The starting design was a 118-residue nanobody modelled against a HIT family protein from a bacterium of the Terrabacteria group. All structures were predicted, and every effect on binding was judged from how a model rated the interface, without measurement.

Target sequence: MCKQGRPDETEHGVRFFAGEVADAYLQRAKIQRGYSVVVWRGRHVAEPTELSPEEASQYWLEVLDAGRRIERAFEPVKLNYDLLGNSLPHLHTHVVPRYADDPKPGWPFPFPEDEPEPIDDDELRRDVQALRAPG

Starting nanobody: QVQLQESGGGLVQAGGSLRLSCAASGTTLSDNDNGWYRQAPGKEREFVATIDSDGGTYYADSVKGRFTISRDNAKNTVYLQMNSLKPEDTAVYYCAVYDLAGGPFIYWGQGTQVTVSS

The two are predicted to dock like this:
Amino acid sequence: MCKQGRPDETEHGVRFFAGEVADAYLQRAKIQRGYSVVVWRGRHVAEPTELSPEEASQYWLEVLDAGRRIERAFEPVKLNYDLLGNSLPHLHTHVVPRYADDPKPGWPFPFPEDEPEPIDDDELRRDVQALRAPG
Amino acid sequence: QVQLQESGGGLVQAGGSLRLSCAASGTTLSDNDNGWYRQAPGKEREFVATIDSDGGTYYADSVKGRFTISRDNAKNTVYLQMNSLKPEDTAVYYCAVYDLAGGPFIYWGQGTQVTVSS
């Protein structure tokens, strides 16, 4: 049975994209401006190699759609796409914007060990509106 | 501030049953994915079972048909019913809460020991 009804807003993120196979959430935690997570929706999938060619193609297209929204809204110099899953056995992709004032140039983004405080609510709402806007 | 407390572990003979509980505070389990993992001595932590926010359940092949994950939303508690236990099920069992919308963070309990004797 396909998993339906992931919420638009959670304690930790706001959905700005709901595709056929994935949902994209802007992260509330003040880790990096525009940092988002794209989460596979549907049957349980831990590894991307478990996807059929059609599923894999659609998933990646939706990750790219989320990425283009992030590029338009935040104008980063680069996006990183981290598909890891070492501890969490559900397919997801971190989309991490990188800017000219990068905290560790040339290296993977240095995620903090502890969850930081959330971004300001007014900023969050403006960012979500920008991410939801038609391209 | 998220706190997870496991209980229900112990010593049991092969073929027996145990029920693990994980009571949560600082988060609402039904808004998130919840899971059980286990780690045997000298081995990596491995996935056992998960229950998602919609109540969908998923299991590792090694436990399918023997283990059942469930959630009591009123008590904010997730359970693992373990039946037909085998010596290879011996491990420390950890409760986990997955908040994919909250970035890369997974919240873990302290673990409860399950020992299955032959």
């Amino acid at each position: 049975m396909c998993k339906q009804g992931r919420p638009d807003e959670t304690e930790h993120g706001v959905r700005f994209f709901a595709g056929e196979v994935a949902d994209a959430y802007l992260q509330r935690a003040k880790i990096q401006r525009g940092y988002s997570v794209v989460v596979w929706r549907g049957r349980h999938v831990a590894e991307p190699t478990e996807l059929s060619p059609e599923e894999a193609s659609q998933y990646w297209l939706e990750v790219l759609d989320a990425g283009r929204r992030i590029e338009r809204a935040f104008e980063p110099v680069k996006l990183n796409y981290d598909l890891l899953g070492n501890s969490l056995p559900h397919l997801h992709t971190h989309v991490v914007p990188r800017y000219a004032d990068d905290p560790k140039p040339g290296w993977p983004f240095p995620f903090p060990e502890d969850e930081p405080e959330p971004i300001d609510d007014d900023e969050l709402r403006r960012d979500v509106q920008a991410l939801r806007a038609p391209g | 501030q998220v706190q997870l407390q496991e209980s229900g572990g112990g010593l049991v003979q092969a073929g027996g049953s145990l029920r693990l509980s994980c009571a949560a505070s600082g988060t609402t389990l039904s808004d998130n994915d919840n899971g059980w993992y286990r780690q045997a001595p000298g081995k990596e932590r491995e996935f056992v079972a998960t229950i998602d926010s919609d109540g969908g359940t998923y299991y590792a092949d090694s436990v399918k048909g023997r283990f059942t994950i469930s959630r009591d939303n009123a008590k904010n508690t997730v359970y693992l019913q373990m039946n037909s236990l085998k010596p290879e099920d011996t491990a420390v069992y950890y409760c986990a809460v997955y908040d994919l919308a909250g970035g890369p963070f997974i919240y873990w309990g302290q673990g409860t020991q399950v020992t299955v004797s032959s």

Residues are numbered sequentially along each chain, not by an antibody scheme. CDR3 made most of the initial contacts. Its Y98, L100 and I106 lay against the target loop spanning S87 to H90, and D99 hydrogen-bonded to target H12. The backbones of binder A101 and G103 bonded to target Q27, while P104, F105 and Y107 reached the target's F111 to E115 stretch. Outside CDR3, framework Y37 bonded to the backbone of target S87, framework F47 met target P89, and Y58 of CDR2 rested on target H44.

## Variant 1: L100Y and F105V

Both changes were in CDR3, where L100 touched target V39, L88 and H90, and F105 touched target I31, D114 and E115. Computed binding went down, and the starting design remained the current lead. No reliable binding mode emerged. Tyrosine may have crowded its site, or valine may have covered too little surface.

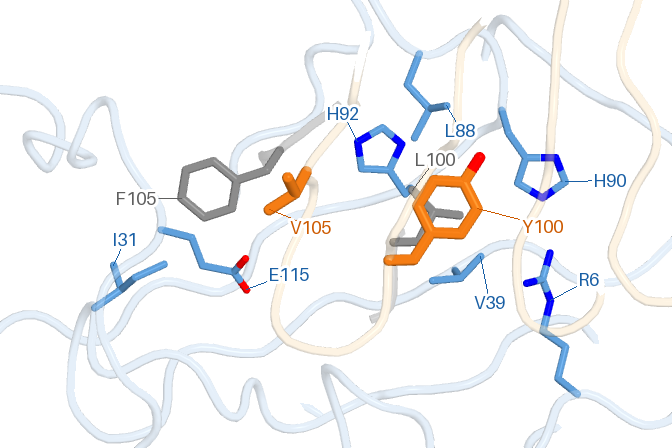
L100Y and F105V are overlaid on the earlier pose near target V39, L88, H90, I31 and E115, with old side chains gray, new ones orange and target residues blue. Dashes in these pictures mark polar contacts in a single prediction; the description keeps to bonds found in a majority of the models.

## Variant 2: F105W

This change enlarged the CDR3 ring lying against target I31, D114 and E115. It was predicted to be helpful, and the variant became the current lead. W105 kept those neighbours, extended to target A29, F111, P112 and P116, and hydrogen-bonded to the P112 backbone. Tryptophan offers a broad face and a ring NH donor, which probably outweighed the contacts lost at binder A101, P104 and I106.

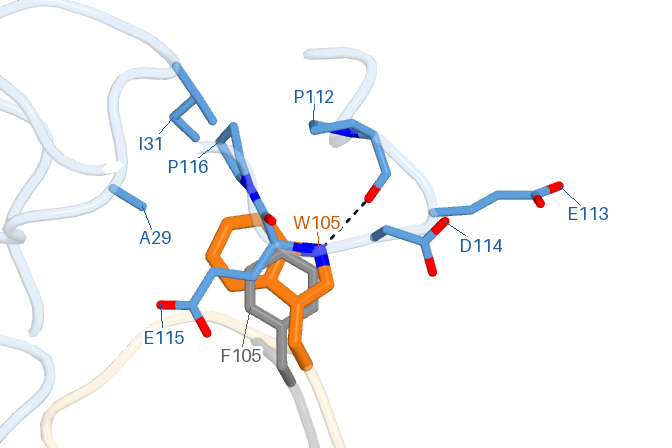
F105W is shown with target A29, I31 and the P112 to P116 stretch.

## Variant 3: D99E and G102Q

In CDR3, D99 bonded to target T10 and touched H12, while G102 grazed target H12, Q27, Y35, V37 and H94. Computed binding fell sharply, and both changes were dropped. The model could not place this binder with confidence. Glycine's many close neighbours suggested little room for glutamine, although the longer acid could also have been responsible.

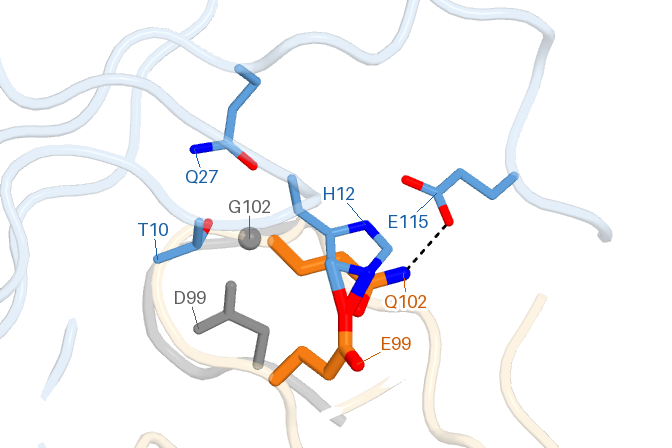
D99E and G102Q are shown with target T10, H12, Q27 and E115.

## Variant 4: G103W

G103 of CDR3 bonded through its backbone to target Q27. The tryptophan variant was predicted to bind much worse and was discarded. It yielded no dependable pose. The loop probably needed glycine's small size or backbone flexibility to fit against the target's strands.

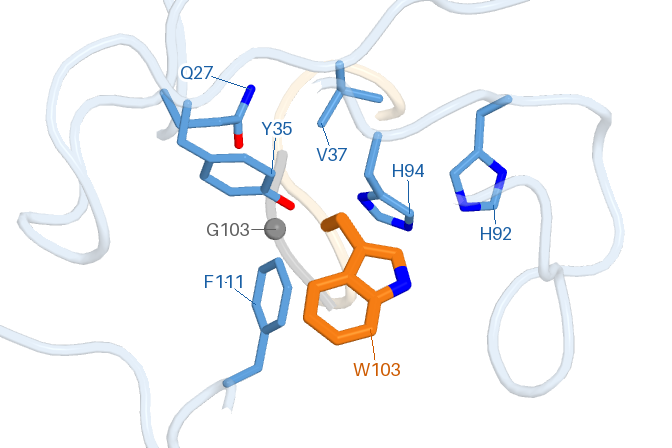
G103W is shown among target Q27, Y35, V37, H92, H94 and F111.

## Variant 5: D54E and Y98K

D54 of CDR2 only brushed target G5 and R6, and Y98 of CDR3 leaned on target L88. The pair was predicted to be harmful and was not kept. E54 reached target G5, K98 still touched L88, and binder Y58 and I106 gained contacts, so the contacts did not explain the decline. Lysine may simply have been a poorer partner for leucine than an aromatic ring.

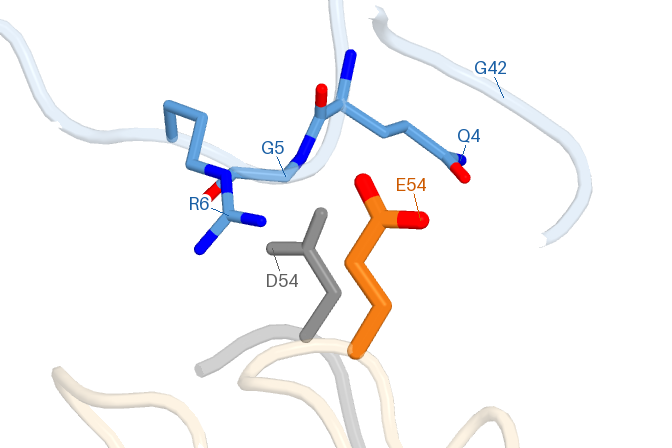
D54E is shown near target Q4, G5, R6 and G42.

## Variant 6: Y58W

Y58 of CDR2 rested on target H44. With tryptophan there, computed binding went up, and the change was carried forward. W58 touched both H44 and P89 of the target. Binder I106 regained target S87, while L100 lost target L88. The wider ring probably helped by spanning the histidine and proline, both good partners for an aromatic face.

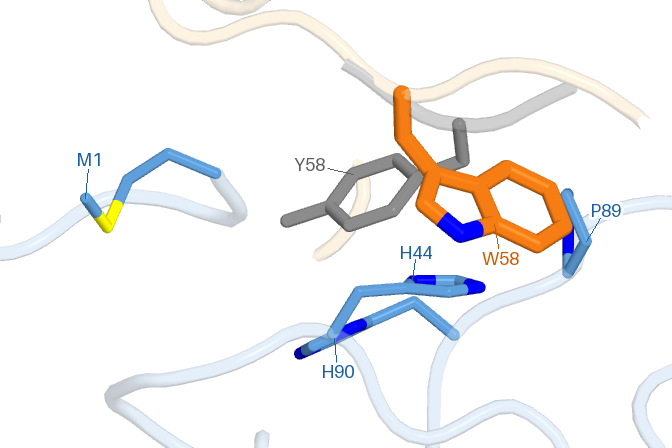
Y58W is shown with target H44, P89 and H90.

## Variant 7: S53L and D54S

In CDR2, S53 had no stable contact, and D54 lay at the fringe of target K3 and Q4. The variant was predicted to bind better and became the current lead. L53 settled against target R6 and P7, and S54 bonded to the backbone of target G5. Binder D33 and D99 formed salt bridges with R6, and W58 reached target H90. Together, the changes appeared to anchor the target's N-terminal loop, though their separate shares were unresolved.

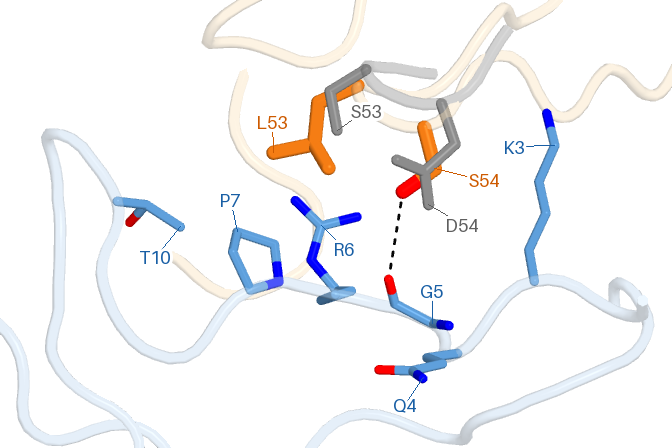
S53L and D54S are shown along target K3 to P7 and T10.

## Variant 8: D52K and S54L

D52 of CDR2 was marginally in contact with target R6, and S54 bonded to the target's G5 backbone. Computed binding declined, leaving the current lead in place. K52 only skimmed target G42, and L54 touched G5 without the hydrogen bond. Binder L100 lost target H90, and A101 lost R6. A positive charge near the arginine and the missing hydroxyl were both plausible causes.

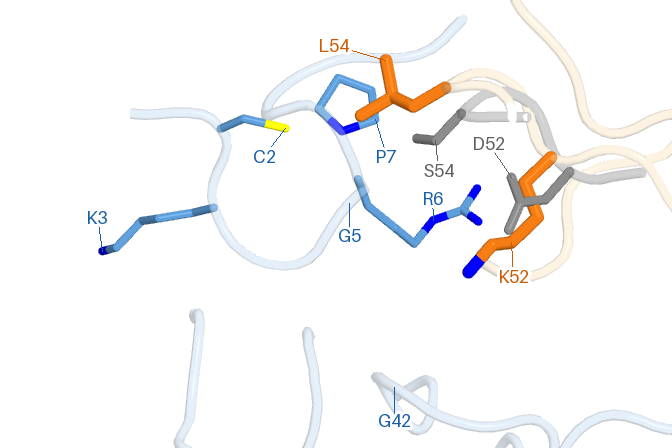
D52K and S54L are shown near target G5, R6, P7 and G42.

## Variant 9: T27K and D52E

T27 of CDR1 barely reached target E11, and D52 of CDR2 barely reached target R6. These changes were predicted to be helpful, and both entered the current lead. K27 formed a salt bridge with E11, and E52 formed one with R6, although binder D99 lost its bond to target T10 and L100 lost target P89. Longer, complementary charges probably closed both gaps, but neither was tested alone.

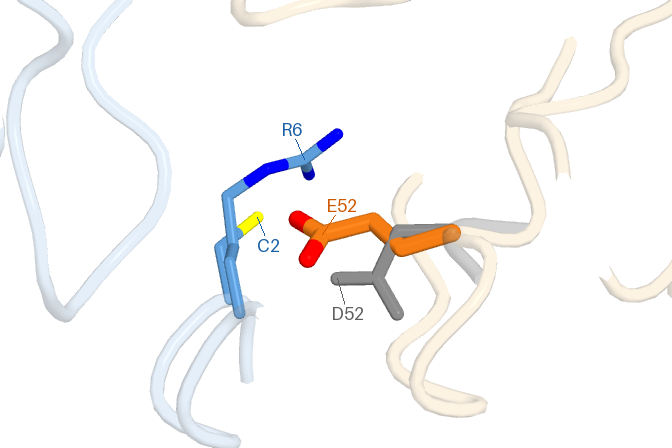
D52E is shown with target C2 and R6.

## Variant 10: L53P

L53 of CDR2 lay against target P7. Proline lowered computed binding and was rejected. P53 lost P7 and only grazed target R6. Binder A101 also lost target V39, and a new salt bridge from K27 to target E115 did not compensate. Proline probably lacked leucine's reach and may have constrained the loop.

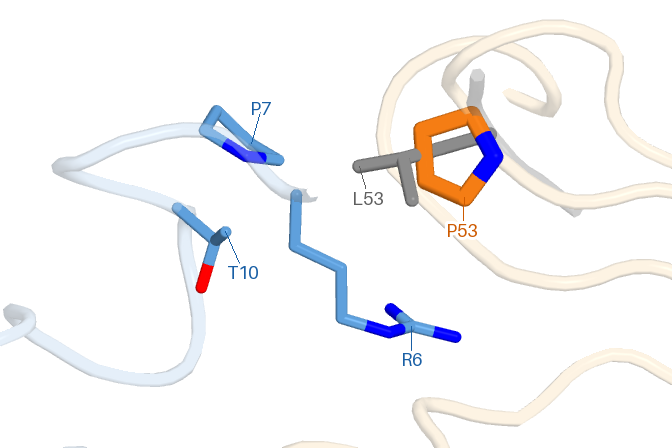
L53P is shown beside target R6, P7 and T10.

## Variant 11: L100E and A101L

In CDR3, L100 touched target H90, while A101 fitted against target R6, Y25 and V39 and bonded to Q27. A large drop in computed binding followed, so neither change was retained. E100 still touched H90, and L101 kept Y25, V39 and Q27 but met P7 instead of R6. The salt bridges from binder D33 and D99 to R6 disappeared, as did W58's contact with H90. Leucine may have displaced the arginine, and partly burying glutamate could have added a penalty.

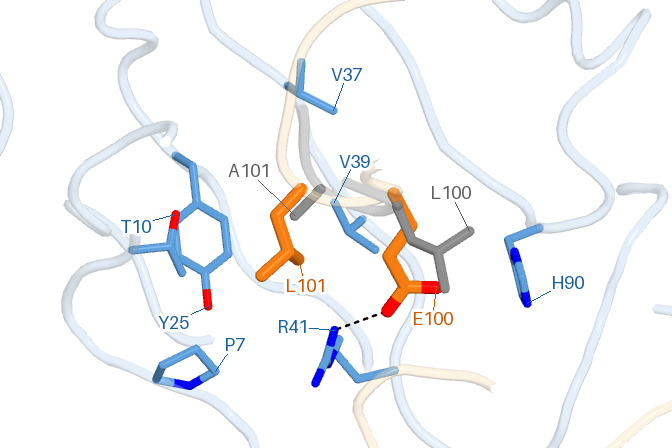
L100E and A101L are shown with target P7, Y25, V39 and H90.

## Variant 12: L53S and W58Y

These changes restored starting residues in CDR2, where L53 touched target P7 and W58 touched target H44, P89 and H90. The variant was predicted to bind worse and was set aside. S53 had no lasting contact, and Y58 lost P89. Binder D33 and D99 lost their bridges to target R6, although D99 regained T10 and D31 moved clear of the like-charged target E11. The result fitted the earlier indications that larger hydrophobic groups suited both positions.

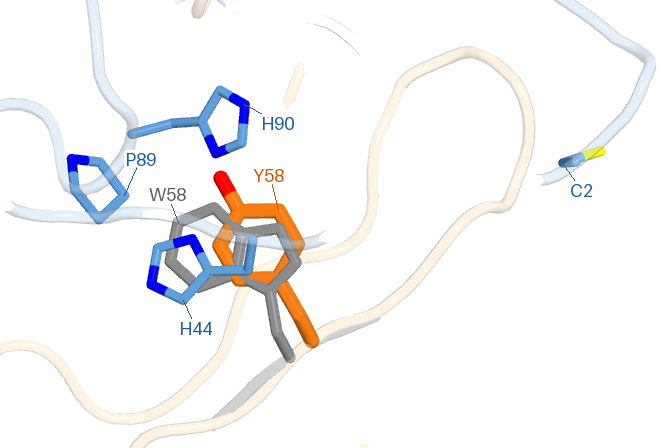
W58Y is shown with target H44, P89 and H90.

## Variant 13: Y98L and D99E

Y98 of CDR3 contacted target L88, while D99 formed a salt bridge with target R6 and touched H12. The pair was predicted to be strongly harmful, and the current lead stood. The binder adopted a different pose, with L98 making no consistent contact and E99 bonding to H12 without bridging to R6. Both variants containing D99E had fared poorly, suggesting that length mattered, but each carried another change.

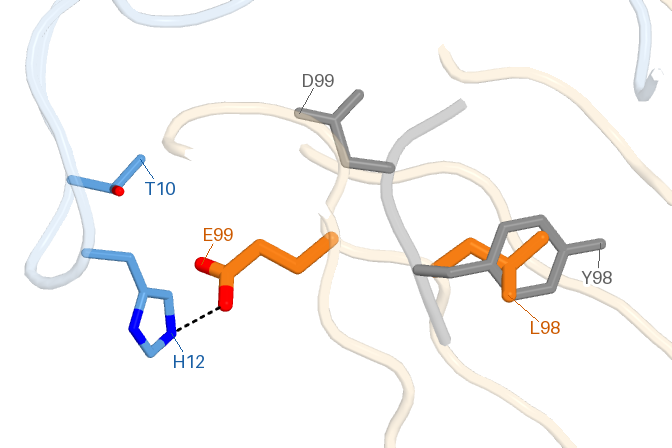
Y98L and D99E are shown near target T10 and H12, with the earlier binder overlaid on the new pose.

## Variant 14: D31E and P104L

D31 of CDR1 sat close to the similarly charged target E11, and P104 of CDR3 rested on target F111. Computed binding went down steeply, and the changes were not adopted. E31 had no regular partner, while L104 added target Y35 and H94. The pose shifted, giving binder Y37, F47 and W58 new contacts but breaking N32's bonds to target E11 and H12 and D33's bridge to R6. Losing proline's rigidity may have reshaped CDR3, though D31E could also have disturbed CDR1.

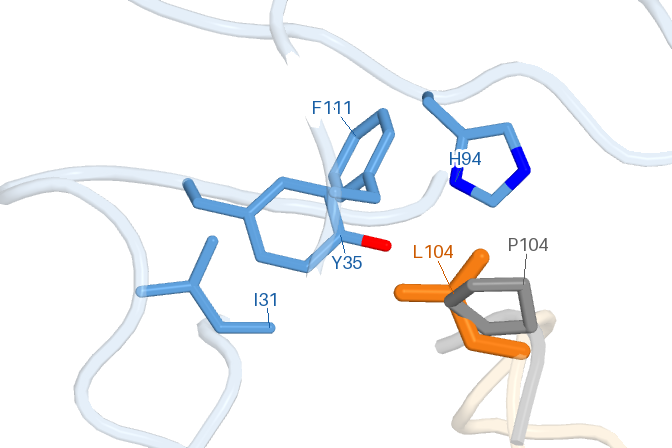
P104L is shown among target I31, Y35, H94 and F111.

## Variant 15: D33E

D33 of CDR1 formed a salt bridge with target R6. The longer acid was predicted to bind worse and was not kept. E33 retained the bridge, so the contacts offered no explanation. Its extra flexibility or a less favourable geometry may have been costly.

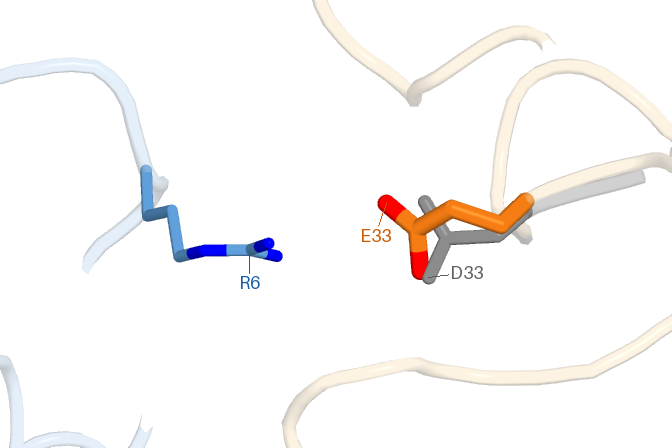
D33E is shown with target R6.

## The final design

Variant 9 was the best design overall and was predicted to bind far better than the start, with a confidently modelled interface. It carried T27K, D52E, S53L, D54S, Y58W and F105W.

Final nanobody: QVQLQESGGGLVQAGGSLRLSCAASGKTLSDNDNGWYRQAPGKEREFVATIELSGGTWYADSVKGRFTISRDNAKNTVYLQMNSLKPEDTAVYYCAVYDLAGGPWIYWGQGTQVTVSS

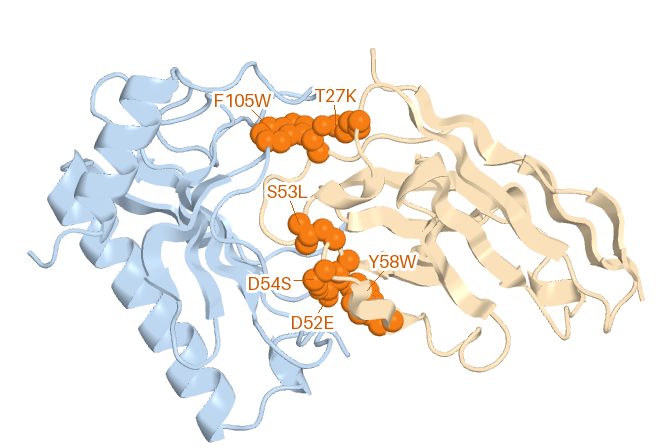
The final complex is shown with the target pale blue, the binder pale orange and side chains that differ from the start as orange spheres.

## What the target wants from a binder

The predictions favored broad aromatic side chains at binder positions 105 and 58, each supported by a single change. W105 covered target A29, I31 and much of the F111 to P116 loop, while W58 spanned target H44, P89 and H90. They also favored a hydrophobic side chain long enough to reach target P7, as L53 did.

Around target R6, the preferred design placed binder acids D33, E52 and D99, with aspartate better than glutamate at position 33. Binder K27 and N32 engaged target E11. Support for K27, E52 and S54 came only from paired changes, and the S54 hydrogen bond was not evident in the final model.

The predictions also favored preserving CDR3 from Y98 to P104, with hydrophobic Y98 and L100 against target L88 and H90, and small A101 and G103 bonding to target Q27. They argued most clearly against bulk at binder position 103 and proline at 53. Paired changes also cautioned against larger residues at 99, 101, 102 and 104, a charge at 98 or 100, and lysine at 52. Added contacts did not reliably improve computed binding, particularly when the salt bridges to target R6 were lost.